# Side-chain substitutions in a minibinder for a DUF883 protein

The surface covered by this binder is a long helical face near the N-terminus of a DUF883 domain-containing protein from Gemmatimonadota. It runs from a cluster of leucines, through a stretch rich in alanine, to a region of larger aromatic and charged side chains. All structures and outcomes here come from computational prediction, and real binding may differ.

Target sequence: MTMALLDRLKQELDRAGKAAQDAFDDGKTRLEAFRTRQLADKAAQALGYAVYRSKKSGGDLDAATYDRLRATLETHDTEAARLEAEIELRRQQAAASRGSPSTSAGGSAGSASDTYPNSPS

Starting binder sequence: MKHNLRKLKELAEKTGNESIKILYEIGSGFLSGYEGEEDPGDRRWFDEKKEELERSFRSVIRLTEELL

The predicted pose of the binder on its target:
């Protein structure tokens, strides 16, 4: 076989290795963002339920309980927001570099759903 | 993609090529991590990366088999 073919294989291995490493690292970040957002959603549900029950009973949620639930939500939401911003930045940099339409438009596809202006309160 | 990962493993063992072995390990880890966890929330991105890796694996396999 020619030395050109061996050089070609070596070049393809370098490119494939870098692409695989990038995909693995990006995948880990996306999975972490997804998991952290689930934790934030769960914390938001816990806080919302606690506030709802307190008001339904004619009172206010205890300040110490509120602060604890808010802190948990803030921790996960802040971490999820950081990870989601990193993913979005990488997506924008990749799109600018390649001009590729294959990058996701964002995590939630939220631009496709409209927000009702139906809550006057 | 499992088929090509199997071929990569076999070629790594036949050739002793460390780079092919590393490619197999990373590709196997990528696929296993995604299939073992919930959807990462960006299915299009995941499918595109899997397809990109599949093409890379086929290229390496073809070139390696030509050298054998």

The 68-residue binder laid its second and third helices along this face. Binder L63 and L67 met the target's leucine cluster, binder L23, I26 and F30 followed the alanine stretch, and binder D42 and W45 lay against target R30. Each step was compared with its parent, the best design up to that point.

## The two ends of the helical face

Step 1 made G33N in binder helix 2, where the glycine had no steady contact with the target. The variant scored far above the starting design and became the parent. N33 only grazed target F24, K28 and L31, but binder E37 now rested on target L31, and binder F46 on target R30 and L31. Replacing a flexible glycine may have steadied the helix and helped seat these other residues.

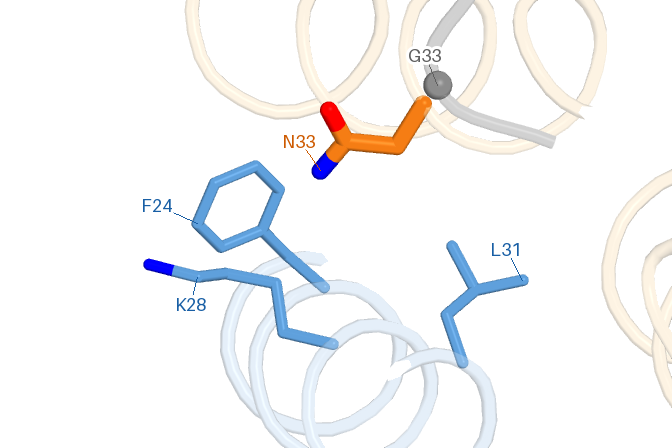
G33N is shown with the old side chain in gray, the new one in orange, and target F24, K28 and L31 in blue. These views use one predicted model apiece and draw its polar contacts as dashes; only those that persist from model to model count as bonds in the text.

Step 2, S59R, replaced a helix 3 serine that hydrogen-bonded to target E12. It was predicted to be neutral and was not kept. The arginine formed a salt bridge with target E12 but also approached target R15, so attraction and repulsion may have offset each other.

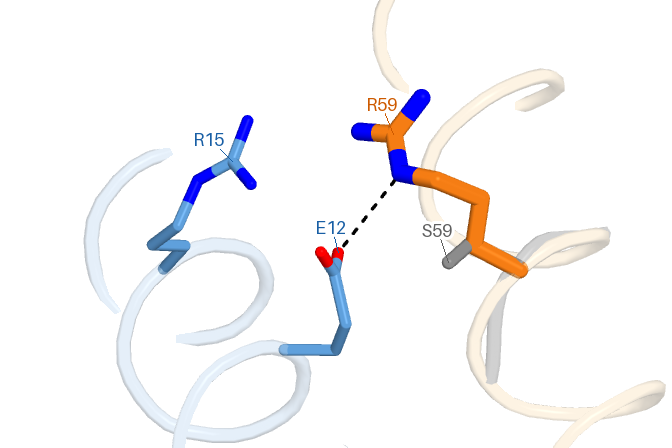
S59R is shown with target E12 and R15.

In step 3, L63Y changed a helix 3 leucine that lay against target R8, L9 and E12. The design ranked far worse and was dropped. Tyrosine retained those neighbors and added a hydrogen bond to target R8, so lost contacts did not explain the result. Its polar hydroxyl and extra length may have suited this site poorly.

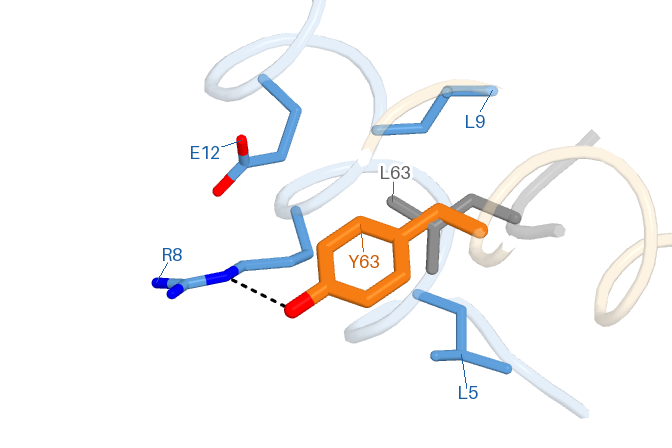
L63Y appears beside target L5, R8, L9 and E12.

Step 4 introduced G36Q at the end of helix 2, where the glycine made no lasting target contact. The ranking hardly moved, and the parent stayed. Binder S59 settled against target E12, but the glutamine itself found no partner, which probably explains the lack of effect.

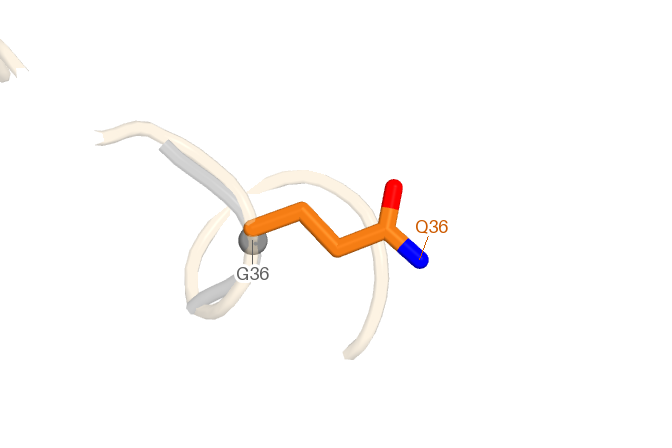
G36Q is shown with no target residue near enough to draw.

Step 5 combined I22R/E37V/S59R. In the parent, I22 in helix 2 had no steady target contact, loop residue E37 leaned on target L31, and S59 hydrogen-bonded to target E12. The combination ranked higher, and all three substitutions entered the new parent.

R22 brushed target Q21, V37 covered target L31, and R59 formed a salt bridge with target E12. Binder N33, E38 and D42 gained packing against target L31, F34 and R30, respectively, while binder F30 left target F24 and binder F46 left target R30. Valine is plausibly a better neighbor for leucine than glutamate is, but its contribution was not isolated, and S59R alone had been neutral.

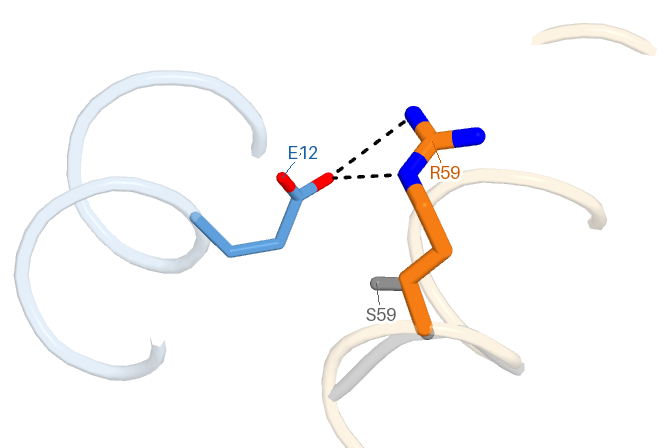
S59R is drawn with target E12.

## The alanine stretch and its flanks

Step 6 made L23W/F30L/N33L along helix 2, where the old residues touched target A16, A23 and L31, respectively. By the model, this design was far less likely to bind, and it was set aside. W23 spread over target L13, A16 and G17 and hydrogen-bonded to the L13 backbone. Both new leucines met target F24 instead of the former partners, with L33 also reaching target K28. Tryptophan's bulk or the loss of those partners could have been responsible.

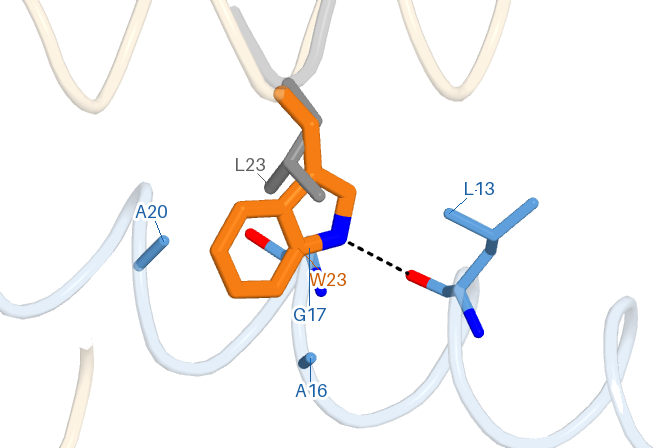
L23W is shown with target L13, A16, G17 and A20.

Step 7 brought N17D/R22N/L63M. Loop residue N17 and helix residue R22 had only skimmed target L13 and Q21, respectively, whereas L63 sat against target R8, L9 and E12. The variant scored level with the parent, which was retained. D17 remained peripheral and N22 had no steady contact. M63 kept leucine's partners and added target L5, although binder L67 lost target L9. Flexible, nonpolar methionine appeared to be an adequate stand-in.

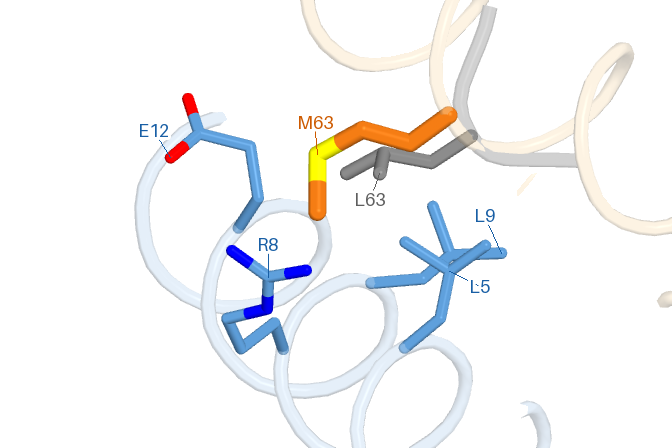
L63M is drawn among target L5, R8, L9 and E12.

In step 8, N33L/D42T/W45N altered the asparagine beside target L31 and two helix 3 residues. D42 had formed a salt bridge with target R30, and W45 had covered target A23, D26, G27 and R30. The design ranked far lower and was discarded.

L33 faced target F24, G27 and K28, T42 lost the salt bridge, and N45 reached only target R30. A new salt bridge from binder K49 to target D22 evidently did not compensate. Alanine and glycine leave a shallow surface that suits a broad ring, so removing tryptophan was a plausible cost, though inseparable from the other substitutions.

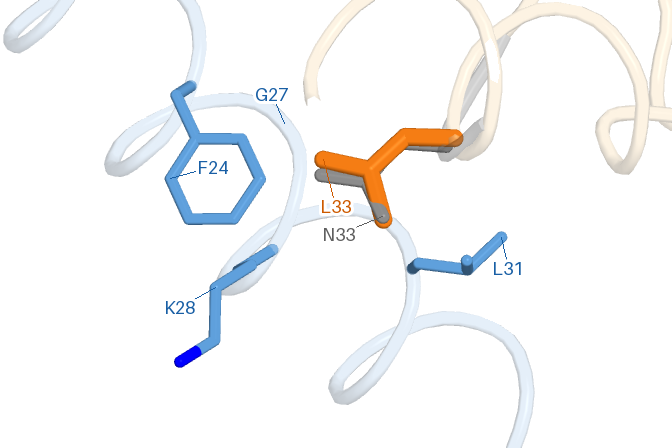
N33L appears with target F24, G27, K28 and L31.

Step 9 was I20Y/F46S/E66M. In helix 2, I20 had rested on target L13; in helix 3, F46 had covered target G27 and L31, and E66 had grazed target L5. The set was predicted to be strongly deleterious and was not carried forward. Y20 still met target L13 and M66 lay against target L5, but S46 made no steady contact. Binder D42 and W45 also lost some packing, suggesting that the phenylalanine had supported the surrounding patch, although Y20 may have contributed to the decline.

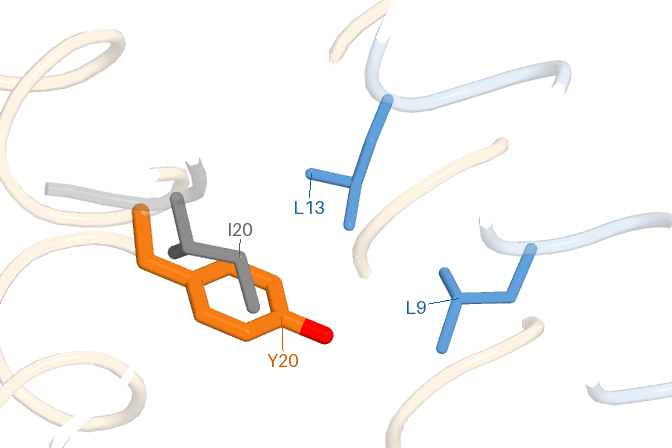
I20Y is shown beside target L9 and L13.

Step 10, S56A, removed the hydroxyl from a helix 3 serine facing target A16. The design ranked about the same, leaving the parent in place. Alanine made the same contact, so the hydroxyl seemed dispensable.

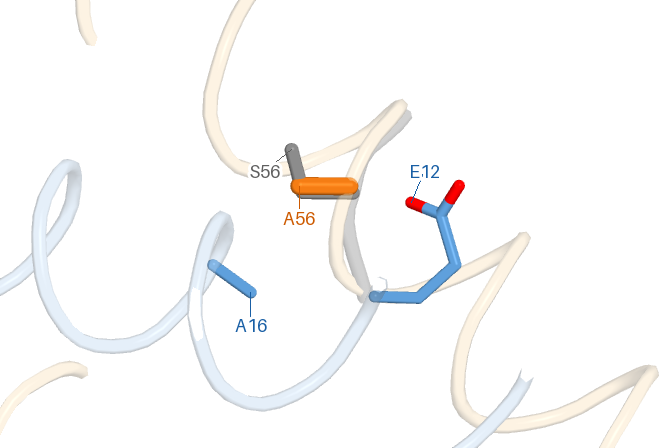
S56A is drawn with target E12 and A16.

## The loop, the leucine cluster and the arginine patch

Step 11 placed D39V in the loop before helix 3, where the aspartate lay against target F34. It scored far below the parent and was rejected. Valine kept that contact, and binder P40 and F30 gained target F34 and F24, respectively. However, binder N33 lost target L31, binder E38 lost target F34, and binder W45 lost target A23. The branched, nonpolar side chain may have reshaped the loop and disturbed nearby packing.

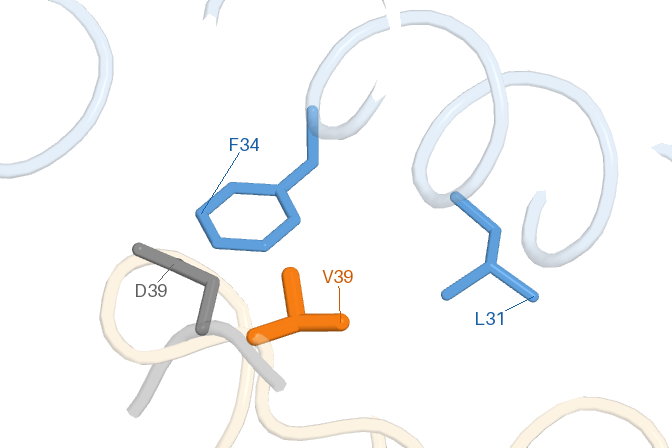
D39V appears with target L31 and F34.

Step 12 joined N33E/L63M/L67S. N33 had touched target L31, L63 had met target R8, L9 and E12, and L67, near the end of helix 3, had nestled among target L5, L6 and L9. The variant ranked far worse, so the parent stood. M63 preserved its contacts, but S67 only skimmed the leucine cluster and E33 met target F24 instead of L31. Binder E38, W45 and F46 also lost contacts. Since methionine had been tolerated in step 7, the other two substitutions were likelier causes.

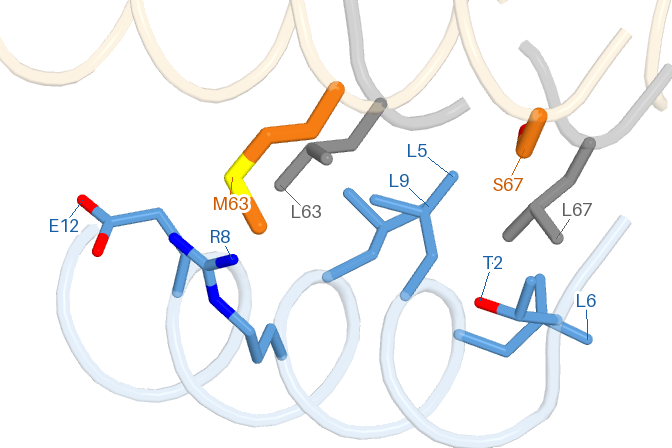
L63M/L67S is shown with target T2, L5, L6, R8, L9 and E12.

Step 13 made V37M/K49Q/L67R. V37 had covered target L31, K49 in helix 3 had lightly touched target A23, and L67 had occupied the leucine cluster. The model rated this design much less likely to bind, and it was dropped. The binder shifted on the target, with M37 against target G27 and L31 and Q49 still marginal. R67 met target M1 and L5 but not L6 or L9. A charge may have been unwelcome among those leucines, or M37 may have displaced binder F46, which lost target G27.

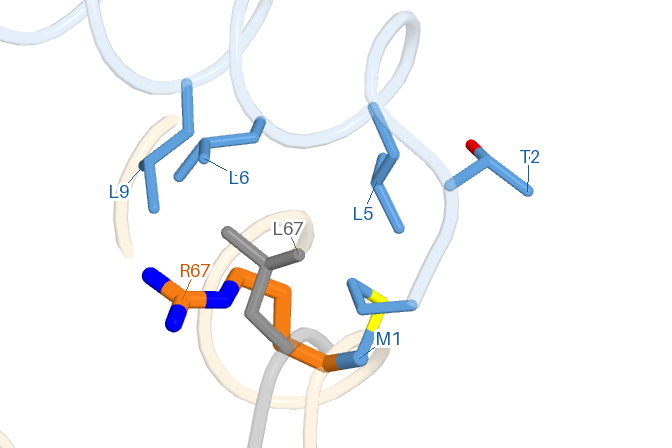
L67R is drawn with target M1, T2, L5, L6 and L9.

In step 14, D42N/W45K/V60S replaced the aspartate and tryptophan at target R30, together with a helix 3 valine lying on target E12 and L13. The result ranked far lower and was not kept. N42 lost the salt bridge, S60 made only glancing contacts, and K45 put a positive charge near target R30 and R91. Repulsion and reduced nonpolar coverage probably outweighed a salt bridge gained between binder K49 and target D22.

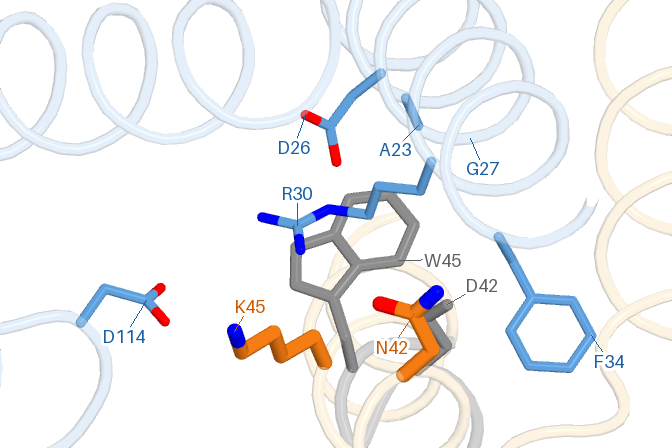
D42N/W45K appears with target residues including A23, D26, G27, R30 and F34.

Step 15, L63F, again changed the leucine touching target R8, L9 and E12. It was predicted to be neutral, and the parent kept its leucine. Phenylalanine lay against target R8 and L9. An aromatic ring was therefore tolerated, which suggested that tyrosine's hydroxyl had been the liability in step 3, although the parents differed.

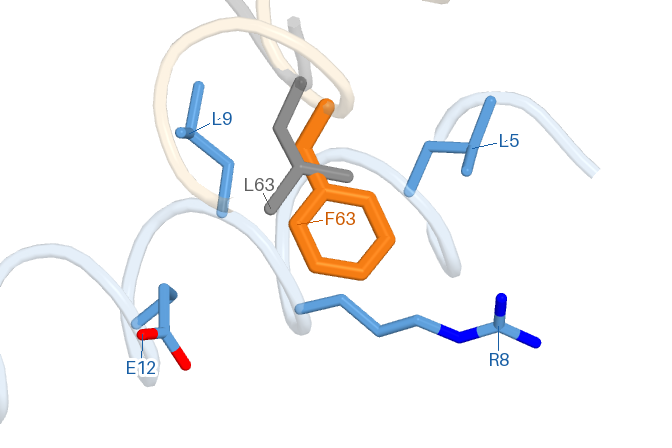
L63F is shown with target L5, R8, L9 and E12.

Step 16 combined G29L/D42E/F46L. G29 in helix 2 had grazed target F24, D42 had paired with target R30, and F46 had covered target G27 and L31. The design scored far below the parent and was set aside. L29 gained packing against target F24 and E42 preserved the salt bridge, but L46 only brushed target G27. Binder N33 and W45 lost target L31 and A23, respectively. Keeping the charge pair was not sufficient, and the missing ring was one plausible cause.

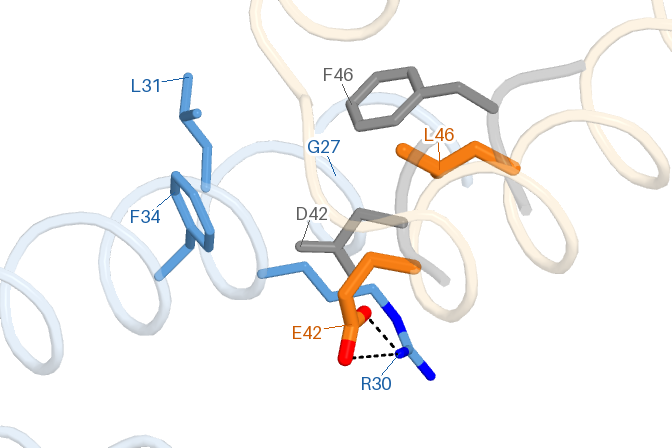
D42E/F46L is drawn with target G27, R30, L31 and F34.

Step 17 made E66G near the binder's C-terminus, where the glutamate had scarcely reached target L5. The ranking was essentially unchanged, and the parent remained. Glycine was equally peripheral, consistent with this side chain contributing little.

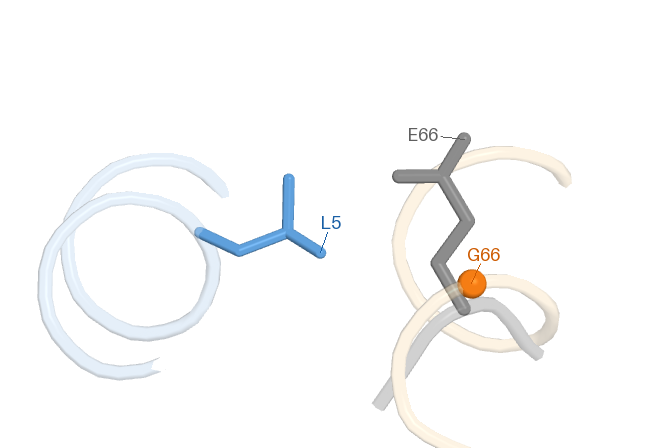
E66G appears beside target L5.

Step 18 introduced E38D/W45K/F46N. Loop residue E38 had leaned on target F34, while the two aromatic residues had together covered target A23, D26, G27, R30 and L31. The set was predicted to be highly deleterious and was discarded. The binder moved, leaving D38 and N46 with faint contacts and K45 against the like-charged target R91. Binder Y34 gained target F24, G27 and K28, but apparently could not replace the aromatic pair.

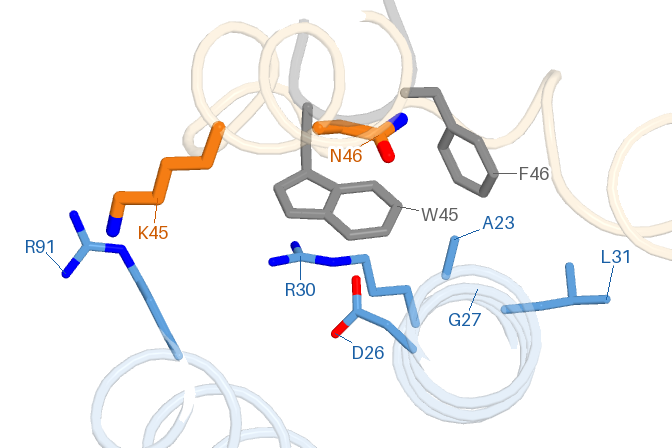
W45K/F46N is shown with target A23, D26, G27, R30, L31 and R91.

## The middle of the face

Step 19, S19Y/G29V/S56H, enlarged three small helical residues. S19 had touched target L13, G29 had skimmed target F24, and S56 had faced target A16. The variant ranked worse and was not adopted. Y19 and V29 lay against the same partners, and H56 spread across target R15, A16 and A19. Binder Y34 gained contacts, but binder N33, E38 and F46 lost target L31, F34 and G27, respectively. The added bulk may have altered how the helices sat together.

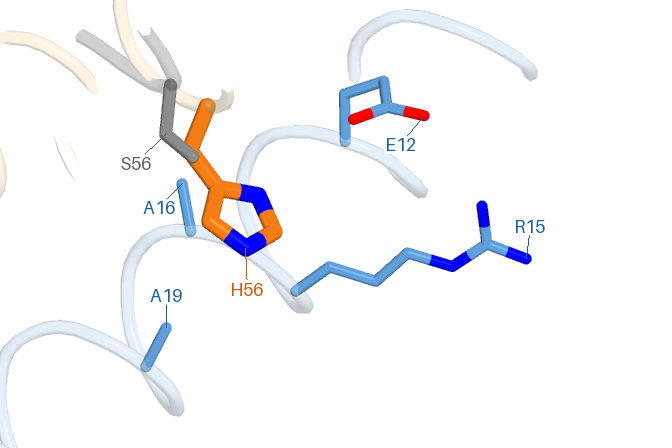
S56H is drawn with target E12, R15, A16 and A19.

## The interface as a whole

The best design was the one from step 5, carrying I22R/G33N/E37V/S59R. It ranked far above the start, and its interface was predicted with confidence.

Final binder sequence: MKHNLRKLKELAEKTGNESIKRLYEIGSGFLSNYEGVEDPGDRRWFDEKKEELERSFRRVIRLTEELL

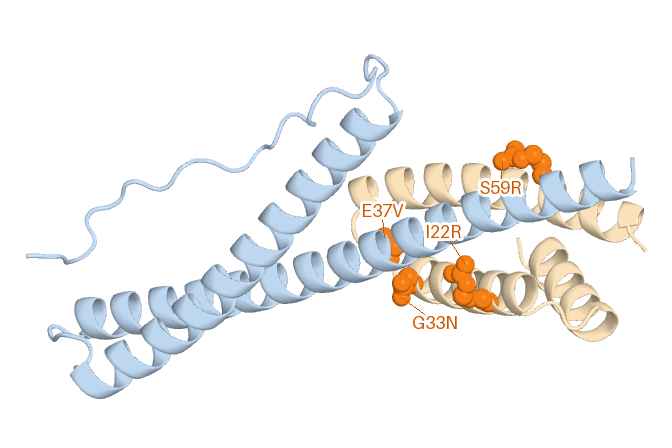
The final complex is shown with the target in pale blue, the binder in pale orange, and side chains that differ from the start as orange spheres.

The predictions favored broad aromatic side chains at binder 45 and 46 over the surface around target G27, with D42 paired to target R30. At the other end, they favored nonpolar residues at binder 60, 63 and 67 against the target's leucines. Position 63 accepted leucine, methionine or phenylalanine, while the evidence for the other positions came from combined substitutions.

Near target L31 and F34, the model preferred asparagine to glycine at binder 33 and aspartate to valine at binder 39, both in single substitutions. Binder V37 belonged to a beneficial combination. Serine or alanine suited binder 56 opposite target A16, and binder 36 and 66 were indifferent to the single substitutions tried.

By these predictions, the things to avoid were tyrosine at binder 63, polar or charged residues at 67, lysine at 45 near the target's arginines, loss of either aromatic ring at 45 and 46, and several bulkier residues along the middle of the face. An added hydrogen bond or salt bridge was not enough by itself to raise a design's rank.